Burying a greasy side chain is usually rewarding, while burying a polar one is costly unless it finds a partner. The largely helical site considered here mixes both kinds, so a nanobody must solve both problems at once. The target is a bacterial transcriptional regulator of the ModE family, or possibly one domain of it. All structures and binding effects below are predicted by computation, not measured in a laboratory.

Target: MRCEIRLLLYDPAGRPFMGVGTLWLLQRIDALASVRQAALDMEMSYPKALRMIQQLENQLGQPVVVRTRGGRAHGGAVLTPFGRGFVEGYIQLIHELQDTADARISGFIRPPG

Starting nanobody: QVQLVESGGGLVQAGGSLRLSCAASESILSFFYMGWFRQAPGPEREFVATIYIASGITYYRNSVKGRFTISRDNAKNTVYLQMNNMKPEDTAVYYCAAQRYDSSTGTMRPAYWGQGTQVTVSS

Predicted complex (target, then binder):
Amino acid sequence: MRCEIRLLLYDPAGRPFMGVGTLWLLQRIDALASVRQAALDMEMSYPKALRMIQQLENQLGQPVVVRTRGGRAHGGAVLTPFGRGFVEGYIQLIHELQDTADARISGFIRPPG
Amino acid sequence: QVQLVESGGGLVQAGGSLRLSCAASESILSFFYMGWFRQAPGPEREFVATIYIASGITYYRNSVKGRFTISRDNAKNTVYLQMNNMKPEDTAVYYCAAQRYDSSTGTMRPAYWGQGTQVTVSS
Repeated sequence: MRCEIRLLLYDPAGRPFMGVGTLWLLQRIDALASVRQAALDMEMSYPKALRMIQQLENQLGQPVVVRTRGGRAHGGAVLTPFGRGFVEGYIQLIHELQDTADARISGFIRPPG
Repeated sequence: QVQLVESGGGLVQAGGSLRLSCAASESILSFFYMGWFRQAPGPEREFVATIYIASGITYYRNSVKGRFTISRDNAKNTVYLQMNNMKPEDTAVYYCAAQRYDSSTGTMRPAYWGQGTQVTVSS
């Protein structure tokens, strides 16, 4: 049996603002140094990628992505130090939850012995 | 279809080291993460280590933390597992796994798995 944890963060209005899609986008931006290229590689529209970033930043109250020097021809960008820390913390939390789930599921699908 | 081929397994004495490689048949840059799992005699594959390909962020099973290191070489489309200070309980078939995110469905695609490589640690 295999358990997969999905962590979604919701704003007070009940709208999701962080999940696996946003995590993937942020990691691609970090690797490609471009929001536009990251969106292209995800087969996602550039406006949608920008909206996902804006929604996240609005809820966190901190910039996550910042434009780099050298113009904007291809959406040059990097993660902020805060943004990298958030990505790392989100990943760590998912794995901790996954470890907990794996440990507990064995206990209630198998008799105590 | 993506093929993952593990290599580097074998017999090692306790305290020794081995390095496993997992070569992908195409660029690994498209994967969300790659990782290593292992299966000793018994029904369950257990998680060993994960690397998020884009960011380089890693995560380890507690029992291997500090002894094993996962890394990647994007140019060679290869992920490595450096295993140091090996113990008899590390004896298992080691499997490489890779998983993609599917933006059209908003879900993770099923994982790709290699065929496995045997690692045996003698005491």

Numbering is sequential along each chain rather than following an antibody scheme. Substitutions are always in the nanobody, and each mutant is made from and compared with the baseline, the best design so far.

## Mutant 1

Q: In CDR2, Ala54 rests against the target's Gln27, and Ile57 against its Glu88 and Ile91. Is Ala54His + Ile57Asn predicted to bind less well than the baseline?

A: Yes, far less well, and no reliable pose emerges. Histidine may crowd Gln27, or asparagine may give up useful apolar packing; the pair cannot tell us which.

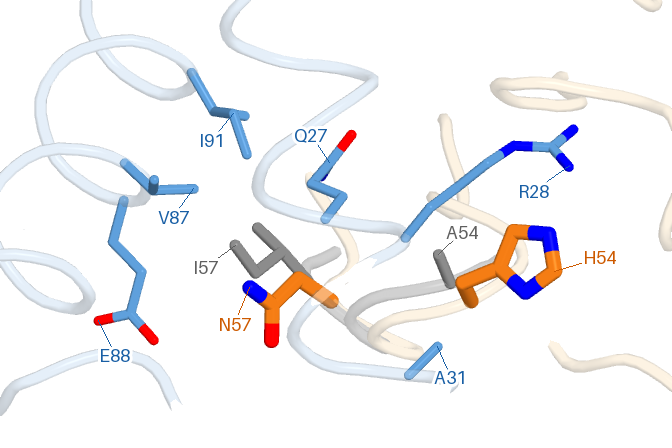
Ala54His + Ile57Asn near target Gln27, Glu88 and Ile91, with old side chains gray, new ones orange and target residues blue. Each close-up shows one of several predicted models, with close polar atoms joined by dashes; only those that persist from model to model count as bonds in the text.

## Mutant 2

Q: Ser30 in CDR1 only grazes the target's Trp24 and Arg28. Which is predicted to bind more tightly, Ser30Leu or the baseline?

A: Neither; they look equivalent. Leucine merely brushes Trp24, so its extra apolar surface probably goes unused.

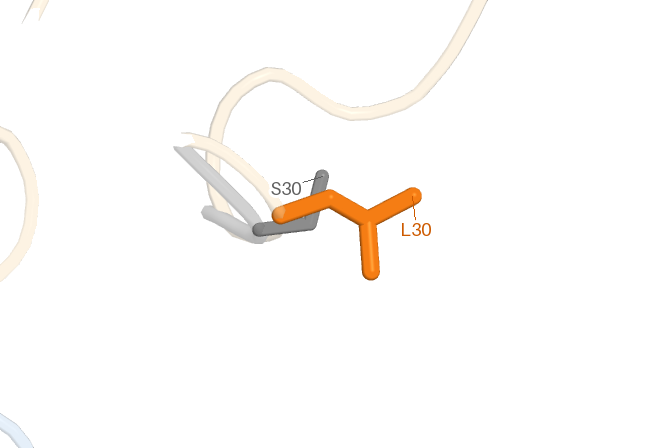
Ser30Leu, with no target residue near enough to draw.

## Mutant 3

Q: Thr50 in CDR2 meets the target's His95, while Tyr101 in CDR3 covers its Val20, Gly21, Trp24 and Met42. Does Thr50Tyr + Tyr101Arg hold on more tightly in the model?

A: Seemingly not; its grip loosens, and its placement is uncertain. A charged arginine may suit that apolar patch poorly, though the added bulk at 50 could also be responsible.

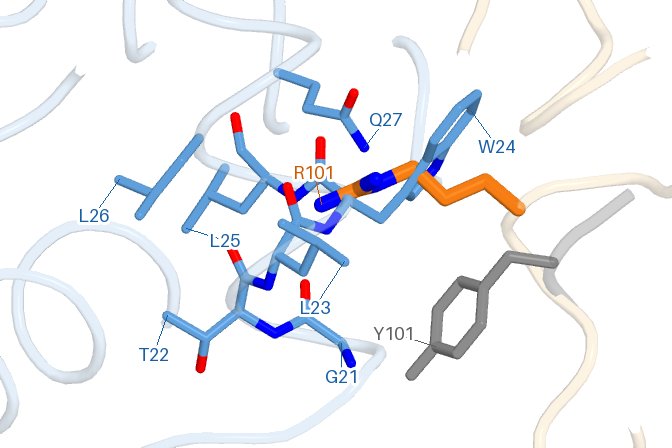
Tyr101Arg, laid onto the earlier design's pose, near target Gly21, Leu23 and Trp24.

## Mutant 4

Q: Phe32 in CDR1 lies against the target's Val20, Leu23 and Trp24, and Gly106 in CDR3 skims Val20. Is the predicted interaction reinforced by Phe32Met + Gly106Val?

A: No, it is likely left as is. Met32 meets target Leu23, Trp24 and Gln27, and Val106 reaches Arg6. Elsewhere, nanobody Gln99 and Thr105 gain target Trp24 and Ala54 trades Gln27 for Ala31, but Tyr52 stops packing against His95 and Tyr101 against Val20. Gains and losses may cancel.

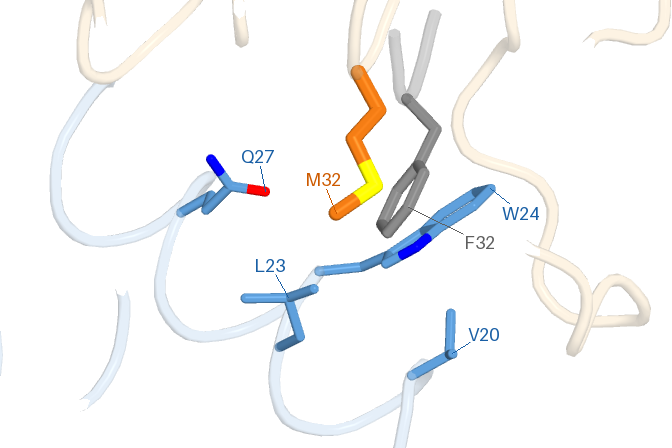
Phe32Met beside target Val20, Leu23, Trp24 and Gln27.

## Mutant 5

Q: Tyr52 in CDR2 contacts the target's Gln27, Ile91 and His95, hydrogen-bonding to the histidine, and Ala54 also touches Gln27. Can Tyr52Thr + Ala54Asp out-bind the baseline in the prediction?

A: No, it falls far short, with no dependable pose. Threonine probably lacks tyrosine's reach, and aspartate may be costly to bury, but their effects are not separated.

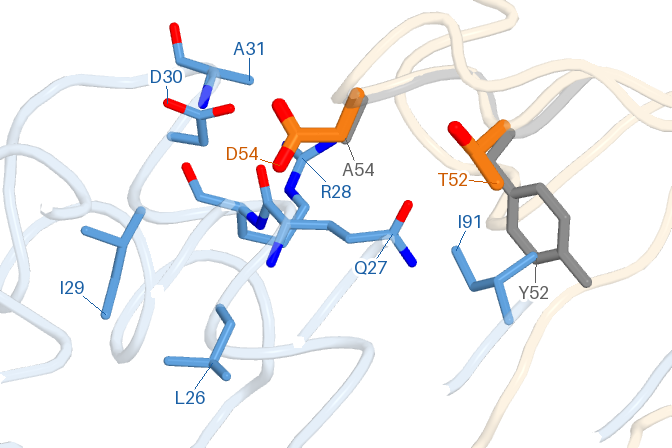
Tyr52Thr + Ala54Asp, laid onto the earlier design's pose, near target Gln27, Asp30 and Ile91.

## Mutant 6

Q: Tyr33 in CDR1 hardly reaches the target's Arg2, and Ser103 in CDR3 hydrogen-bonds to the backbone of its Met42. Is Tyr33Ser + Ser103Met predicted to bind less well?

A: No, it binds better. Ser33 has no lasting target contact, Met103 settles against target Met42 and Met44, and framework Phe37 now meets Arg2. Apolar packing may outweigh the lost hydrogen bond, although either substitution could supply the gain. Both enter the baseline.

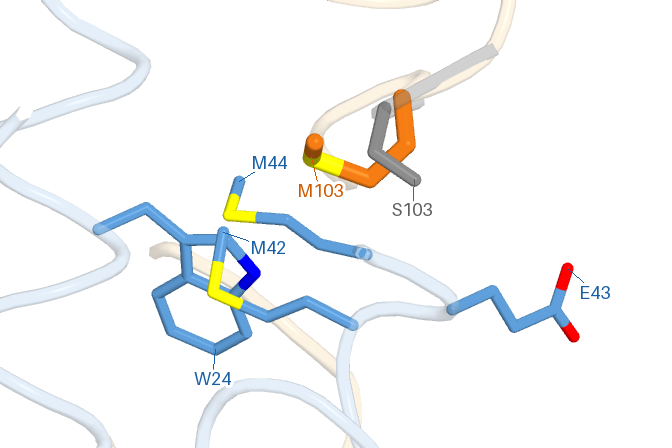
Ser103Met beside target Trp24, Met42, Glu43 and Met44.

## Mutant 7

Q: Tyr59 in CDR2 lies along the target's Gln92 and His95 and hydrogen-bonds to its Asp99. Between Tyr59Phe and the baseline, which is predicted to bind more tightly?

A: The baseline, by a wide margin. Phenylalanine keeps Gln92 and His95 and adds Ile91, and nanobody Thr107 gains target Arg6, but the bond to Asp99 is gone. Only a hydroxyl has been removed, which suggests that pairing with the carboxylate is an important part of tyrosine's fit.

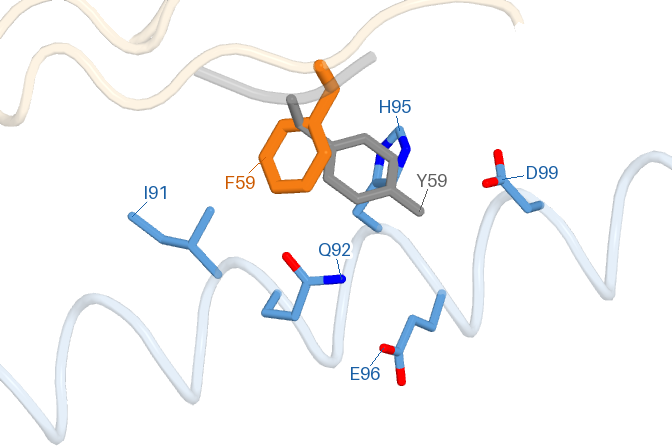
Tyr59Phe beside target Ile91, Gln92, His95 and Asp99.

## Mutant 8

Q: Ile57 leans on the target's Glu88 and Ile91. Does Ile57Val hold on more tightly in the model?

A: Seemingly not; its grip weakens. Valine keeps only Ile91, while nanobody Phe37 and Met108 lose target Arg2 and Val20, respectively. One carbon shorter, valine probably cannot span the same surface.

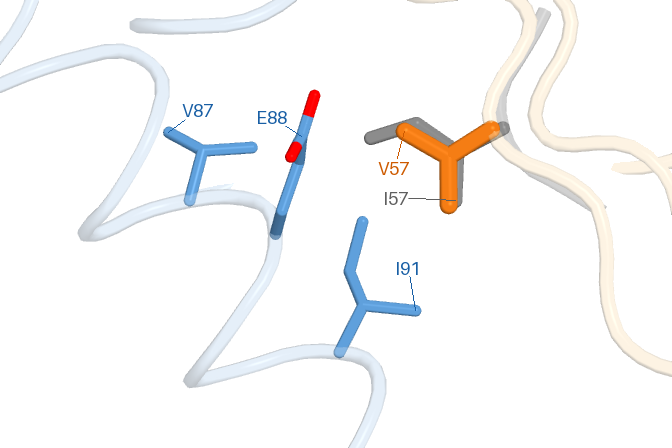
Ile57Val beside target Val87, Glu88 and Ile91.

## Mutant 9

Q: Tyr59 engages the target's Gln92, His95 and Asp99, and Met108 in CDR3 touches its Val20. Is the predicted interaction reinforced by Tyr59Arg + Met108Leu?

A: No, it is likely badly undermined, and no convincing pose is found. Arginine could in principle pair with Asp99, but may not reproduce the ring's fit. Leucine's share of the loss is unknown.

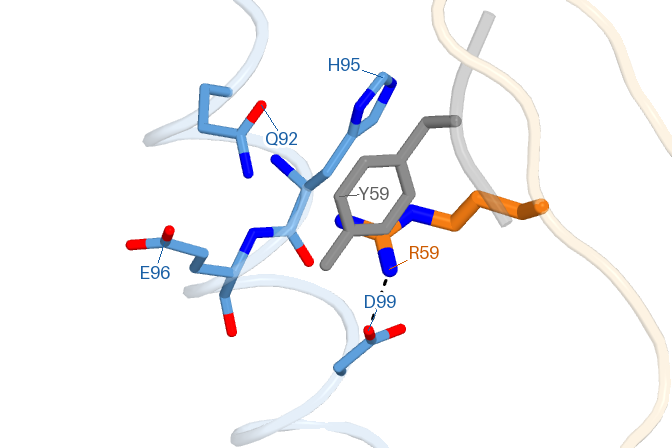
Tyr59Arg beside target Gln92, His95, Glu96 and Asp99.

## Mutant 10

Q: Ile57 still bridges the target's Glu88 and Ile91. Can its isomer, in Ile57Leu, out-bind the baseline in the model?

A: No, it falls short. Leucine keeps Glu88 but loses Ile91, the reverse of valine. Isoleucine's length and its branch near the backbone both seem needed to reach the pair.

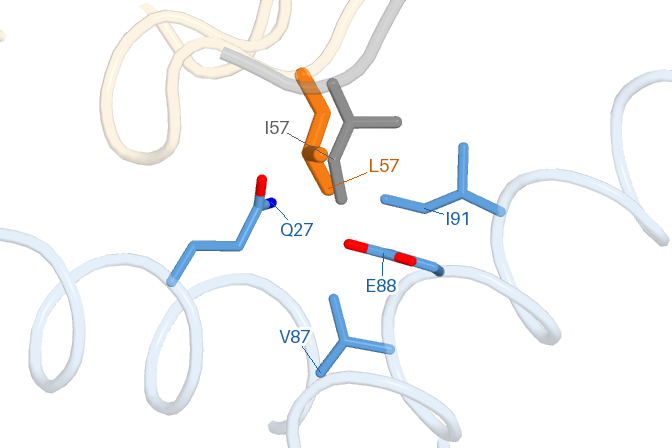
Ile57Leu near target Gln27, Val87, Glu88 and Ile91.

## Mutant 11

Q: Tyr101 sits over the target's Val20, Gly21 and Trp24. Is Tyr101His predicted to bind less well?

A: Yes, much less well, with no trustworthy pose. Histidine is aromatic but smaller and more polar, so this patch probably wants a broad, largely apolar ring. That would also fit the earlier arginine mutant.

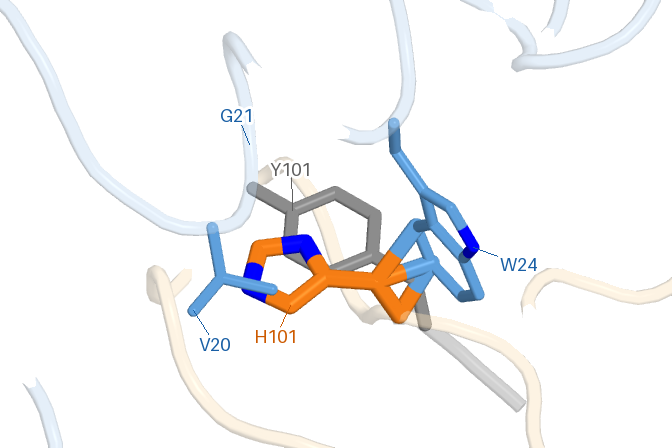
Tyr101His beside target Val20, Gly21 and Trp24.

## Mutant 12

Q: In this baseline, Thr107 in CDR3 just brushes the target's Arg6. Which should bind more tightly according to the model, Thr107Gly or the baseline?

A: Neither has the edge. Glycine sits loosely by target Arg6 and Val20, suggesting that the threonine side chain contributes little.

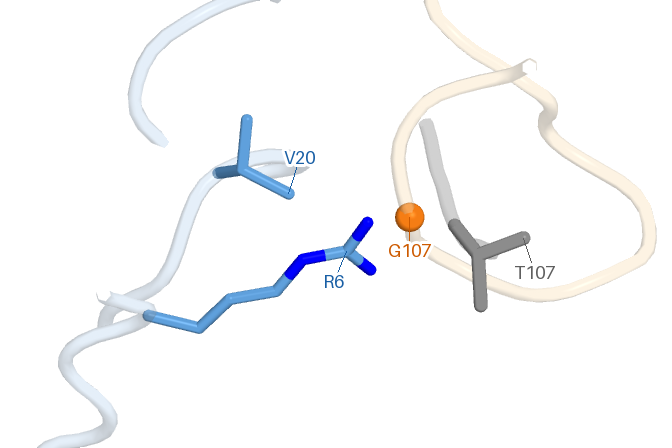
Thr107Gly near target Arg6 and Val20.

## Mutant 13

Q: Tyr52 spans the target's Gln27, Ile91 and His95, with a hydrogen bond to the last. Does Tyr52Leu hold on more tightly in the prediction?

A: Seemingly not; its grip loosens sharply, and the pose is unresolved. Leucine offers neither a flat ring nor a hydroxyl, so apolar character alone appears insufficient.

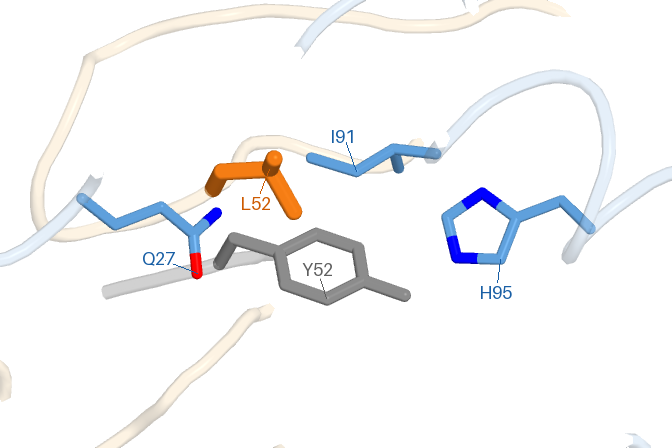
Tyr52Leu beside target Gln27, Ile91 and His95.

## Mutant 14

Q: Tyr52 has those same target partners, and Gly106 lies at the edge of target Val20. Is the predicted interaction reinforced by Tyr52Lys + Gly106Phe?

A: No, it is likely severely undermined, with no credible placement. Losing the tyrosine could suffice, given the leucine result, but phenylalanine may also strain or crowd CDR3.

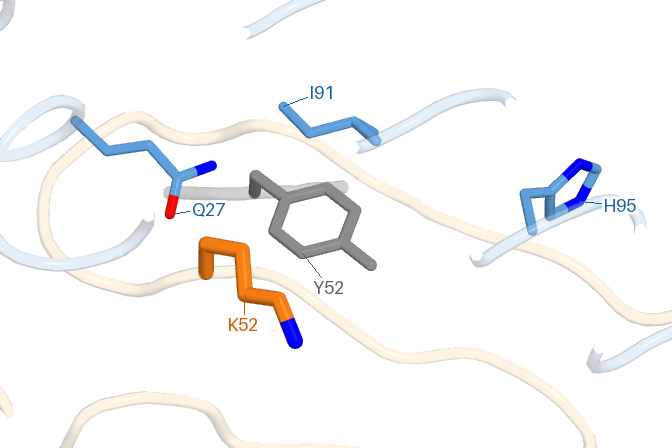
Tyr52Lys beside target Gln27, Ile91 and His95.

## Mutant 15

Q: Phe31 in CDR1 makes only glancing contact with the target's Trp24. Can Phe31Ile out-bind the baseline in the model?

A: Yes, it can, and Ile31 is carried forward. Isoleucine is equally peripheral to Trp24, and nanobody Met103 loses target Met44, so the contacts do not explain the gain.

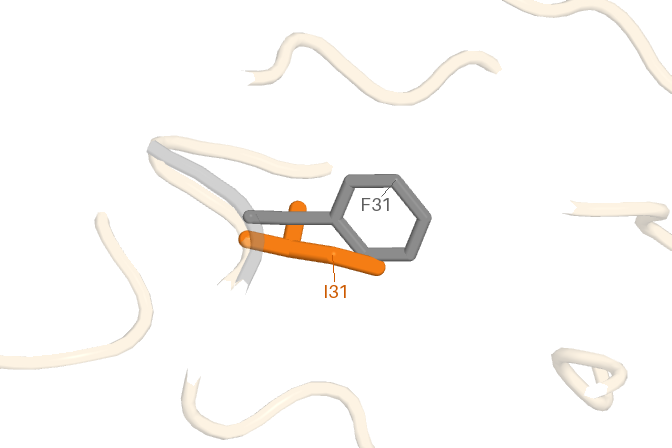
Phe31Ile, with no target residue close enough to appear.

## Mutant 16

Q: Tyr52 now meets the target's Ile91 and His95, and Tyr59 its Gln92, His95 and Asp99; they hydrogen-bond to His95 and Asp99, respectively. Is Tyr52Gln + Tyr59Leu predicted to bind less well?

A: Yes, far less well, and it has no reliable pose. Both rings flanking His95 are removed, and earlier single substitutions suggest that either loss could be enough.

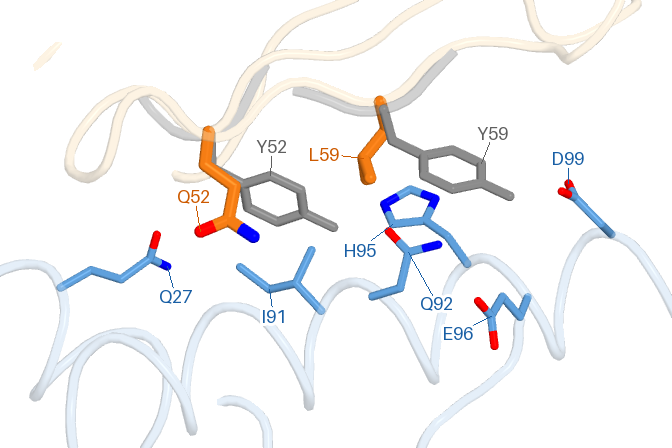
Tyr52Gln + Tyr59Leu, laid onto the earlier design's pose, near target Ile91, Gln92, His95 and Asp99.

## Mutant 17

Q: Phe32 rests on the target's Val20, Leu23 and Trp24. Compare Phe32Met, now on its own, with the baseline: which is predicted to bind more tightly?

A: The mutant, which becomes the baseline. Met32 keeps Val20 and Trp24 but gives up Leu23. Meanwhile the backbone of nanobody Thr58 hydrogen-bonds to target Gln92, and Tyr59 reaches Glu96. A flexible methionine may let CDR2 seat better. The tie in mutant 4 could reflect either Gly106Val or the different background.

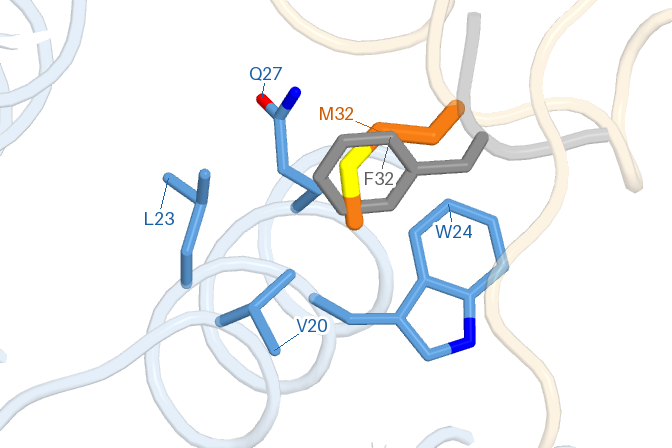
Phe32Met near target Val20, Leu23, Trp24 and Gln27.

## Mutant 18

Q: Tyr52 touches the target's Gln27 and Ile91, and both contacts and hydrogen-bonds to its His95. Does Tyr52Ser hold on more tightly in the model?

A: Seemingly not; its grip is much weaker and its pose undetermined. Serine retains a hydroxyl, but probably cannot carry it far enough or replace the ring's packing.

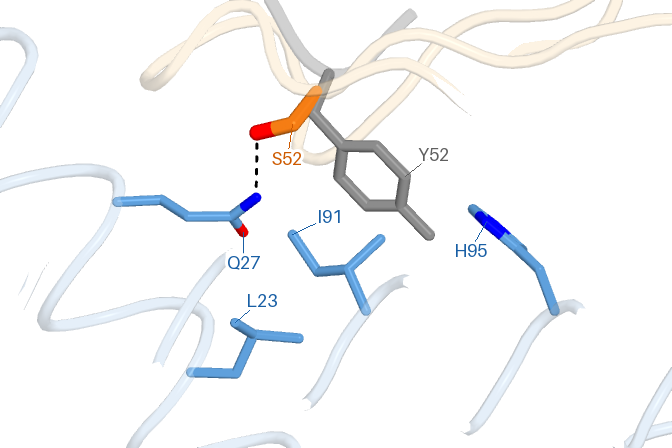
Tyr52Ser near target Leu23, Gln27, Ile91 and His95.

## Mutant 19

Q: Tyr59 lies against the target's His95, Glu96 and Asp99, hydrogen-bonding to the aspartate. Is the predicted interaction reinforced by Tyr59Trp?

A: No, it is likely greatly undermined. Tryptophan keeps all these contacts, hydrogen bond included, and adds Gln92. However, nanobody Ile57 loses target Val87, and the Thr58 backbone loses its bond to Gln92. The larger ring may displace its neighbours, so a donor for Asp99 seems insufficient without the right shape.

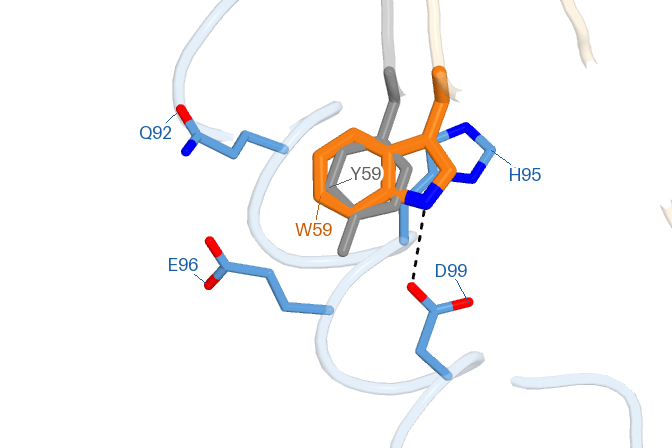
Tyr59Trp beside target Gln92, His95, Glu96 and Asp99.

## What the target wants

The best design is mutant 17, which carries Phe31Ile + Phe32Met + Tyr33Ser + Ser103Met. It is predicted to bind far better than the start, with a confidently modelled interface.

Final nanobody: QVQLVESGGGLVQAGGSLRLSCAASESILSIMSMGWFRQAPGPEREFVATIYIASGITYYRNSVKGRFTISRDNAKNTVYLQMNNMKPEDTAVYYCAAQRYDMSTGTMRPAYWGQGTQVTVSS

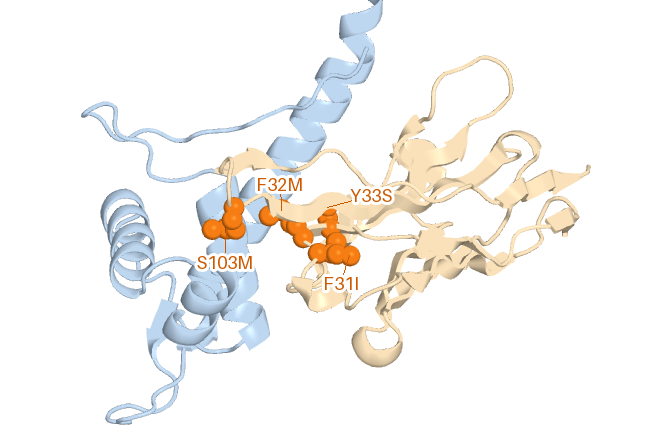
The final complex, with the target pale blue, the nanobody pale orange and side chains that differ from the start as orange spheres.

Along the target helix running from Val87 to Asp99, the predictions favor a closely fitted CDR2: tyrosine at 52 to pack against and hydrogen-bond to His95, isoleucine at 57 across Val87, Glu88 and Ile91, and tyrosine at 59 to pair with Asp99. Hydrogen bonds from nanobody Ser55 to target Gln27, and from the Leu29 and Thr58 backbones to target Arg28 and Gln92, accompany this fit, though their importance is untested.

On the target's apolar patch around Val20, Trp24 and Met42, the predictions favor tyrosine's broad ring at 101 and flexible methionine at 32. Methionine at 103 is supported only together with serine at 33, and isoleucine at 31 helps for reasons the contacts leave open. Positions 30 and 107 tolerate the substitutions tried.

The predictions argue against replacing the tyrosines at 52, 59 and 101 or reshaping Ile57. Even close relatives fare poorly at 57, 59 and 101, so this site appears to ask for the right shape as well as the right chemistry.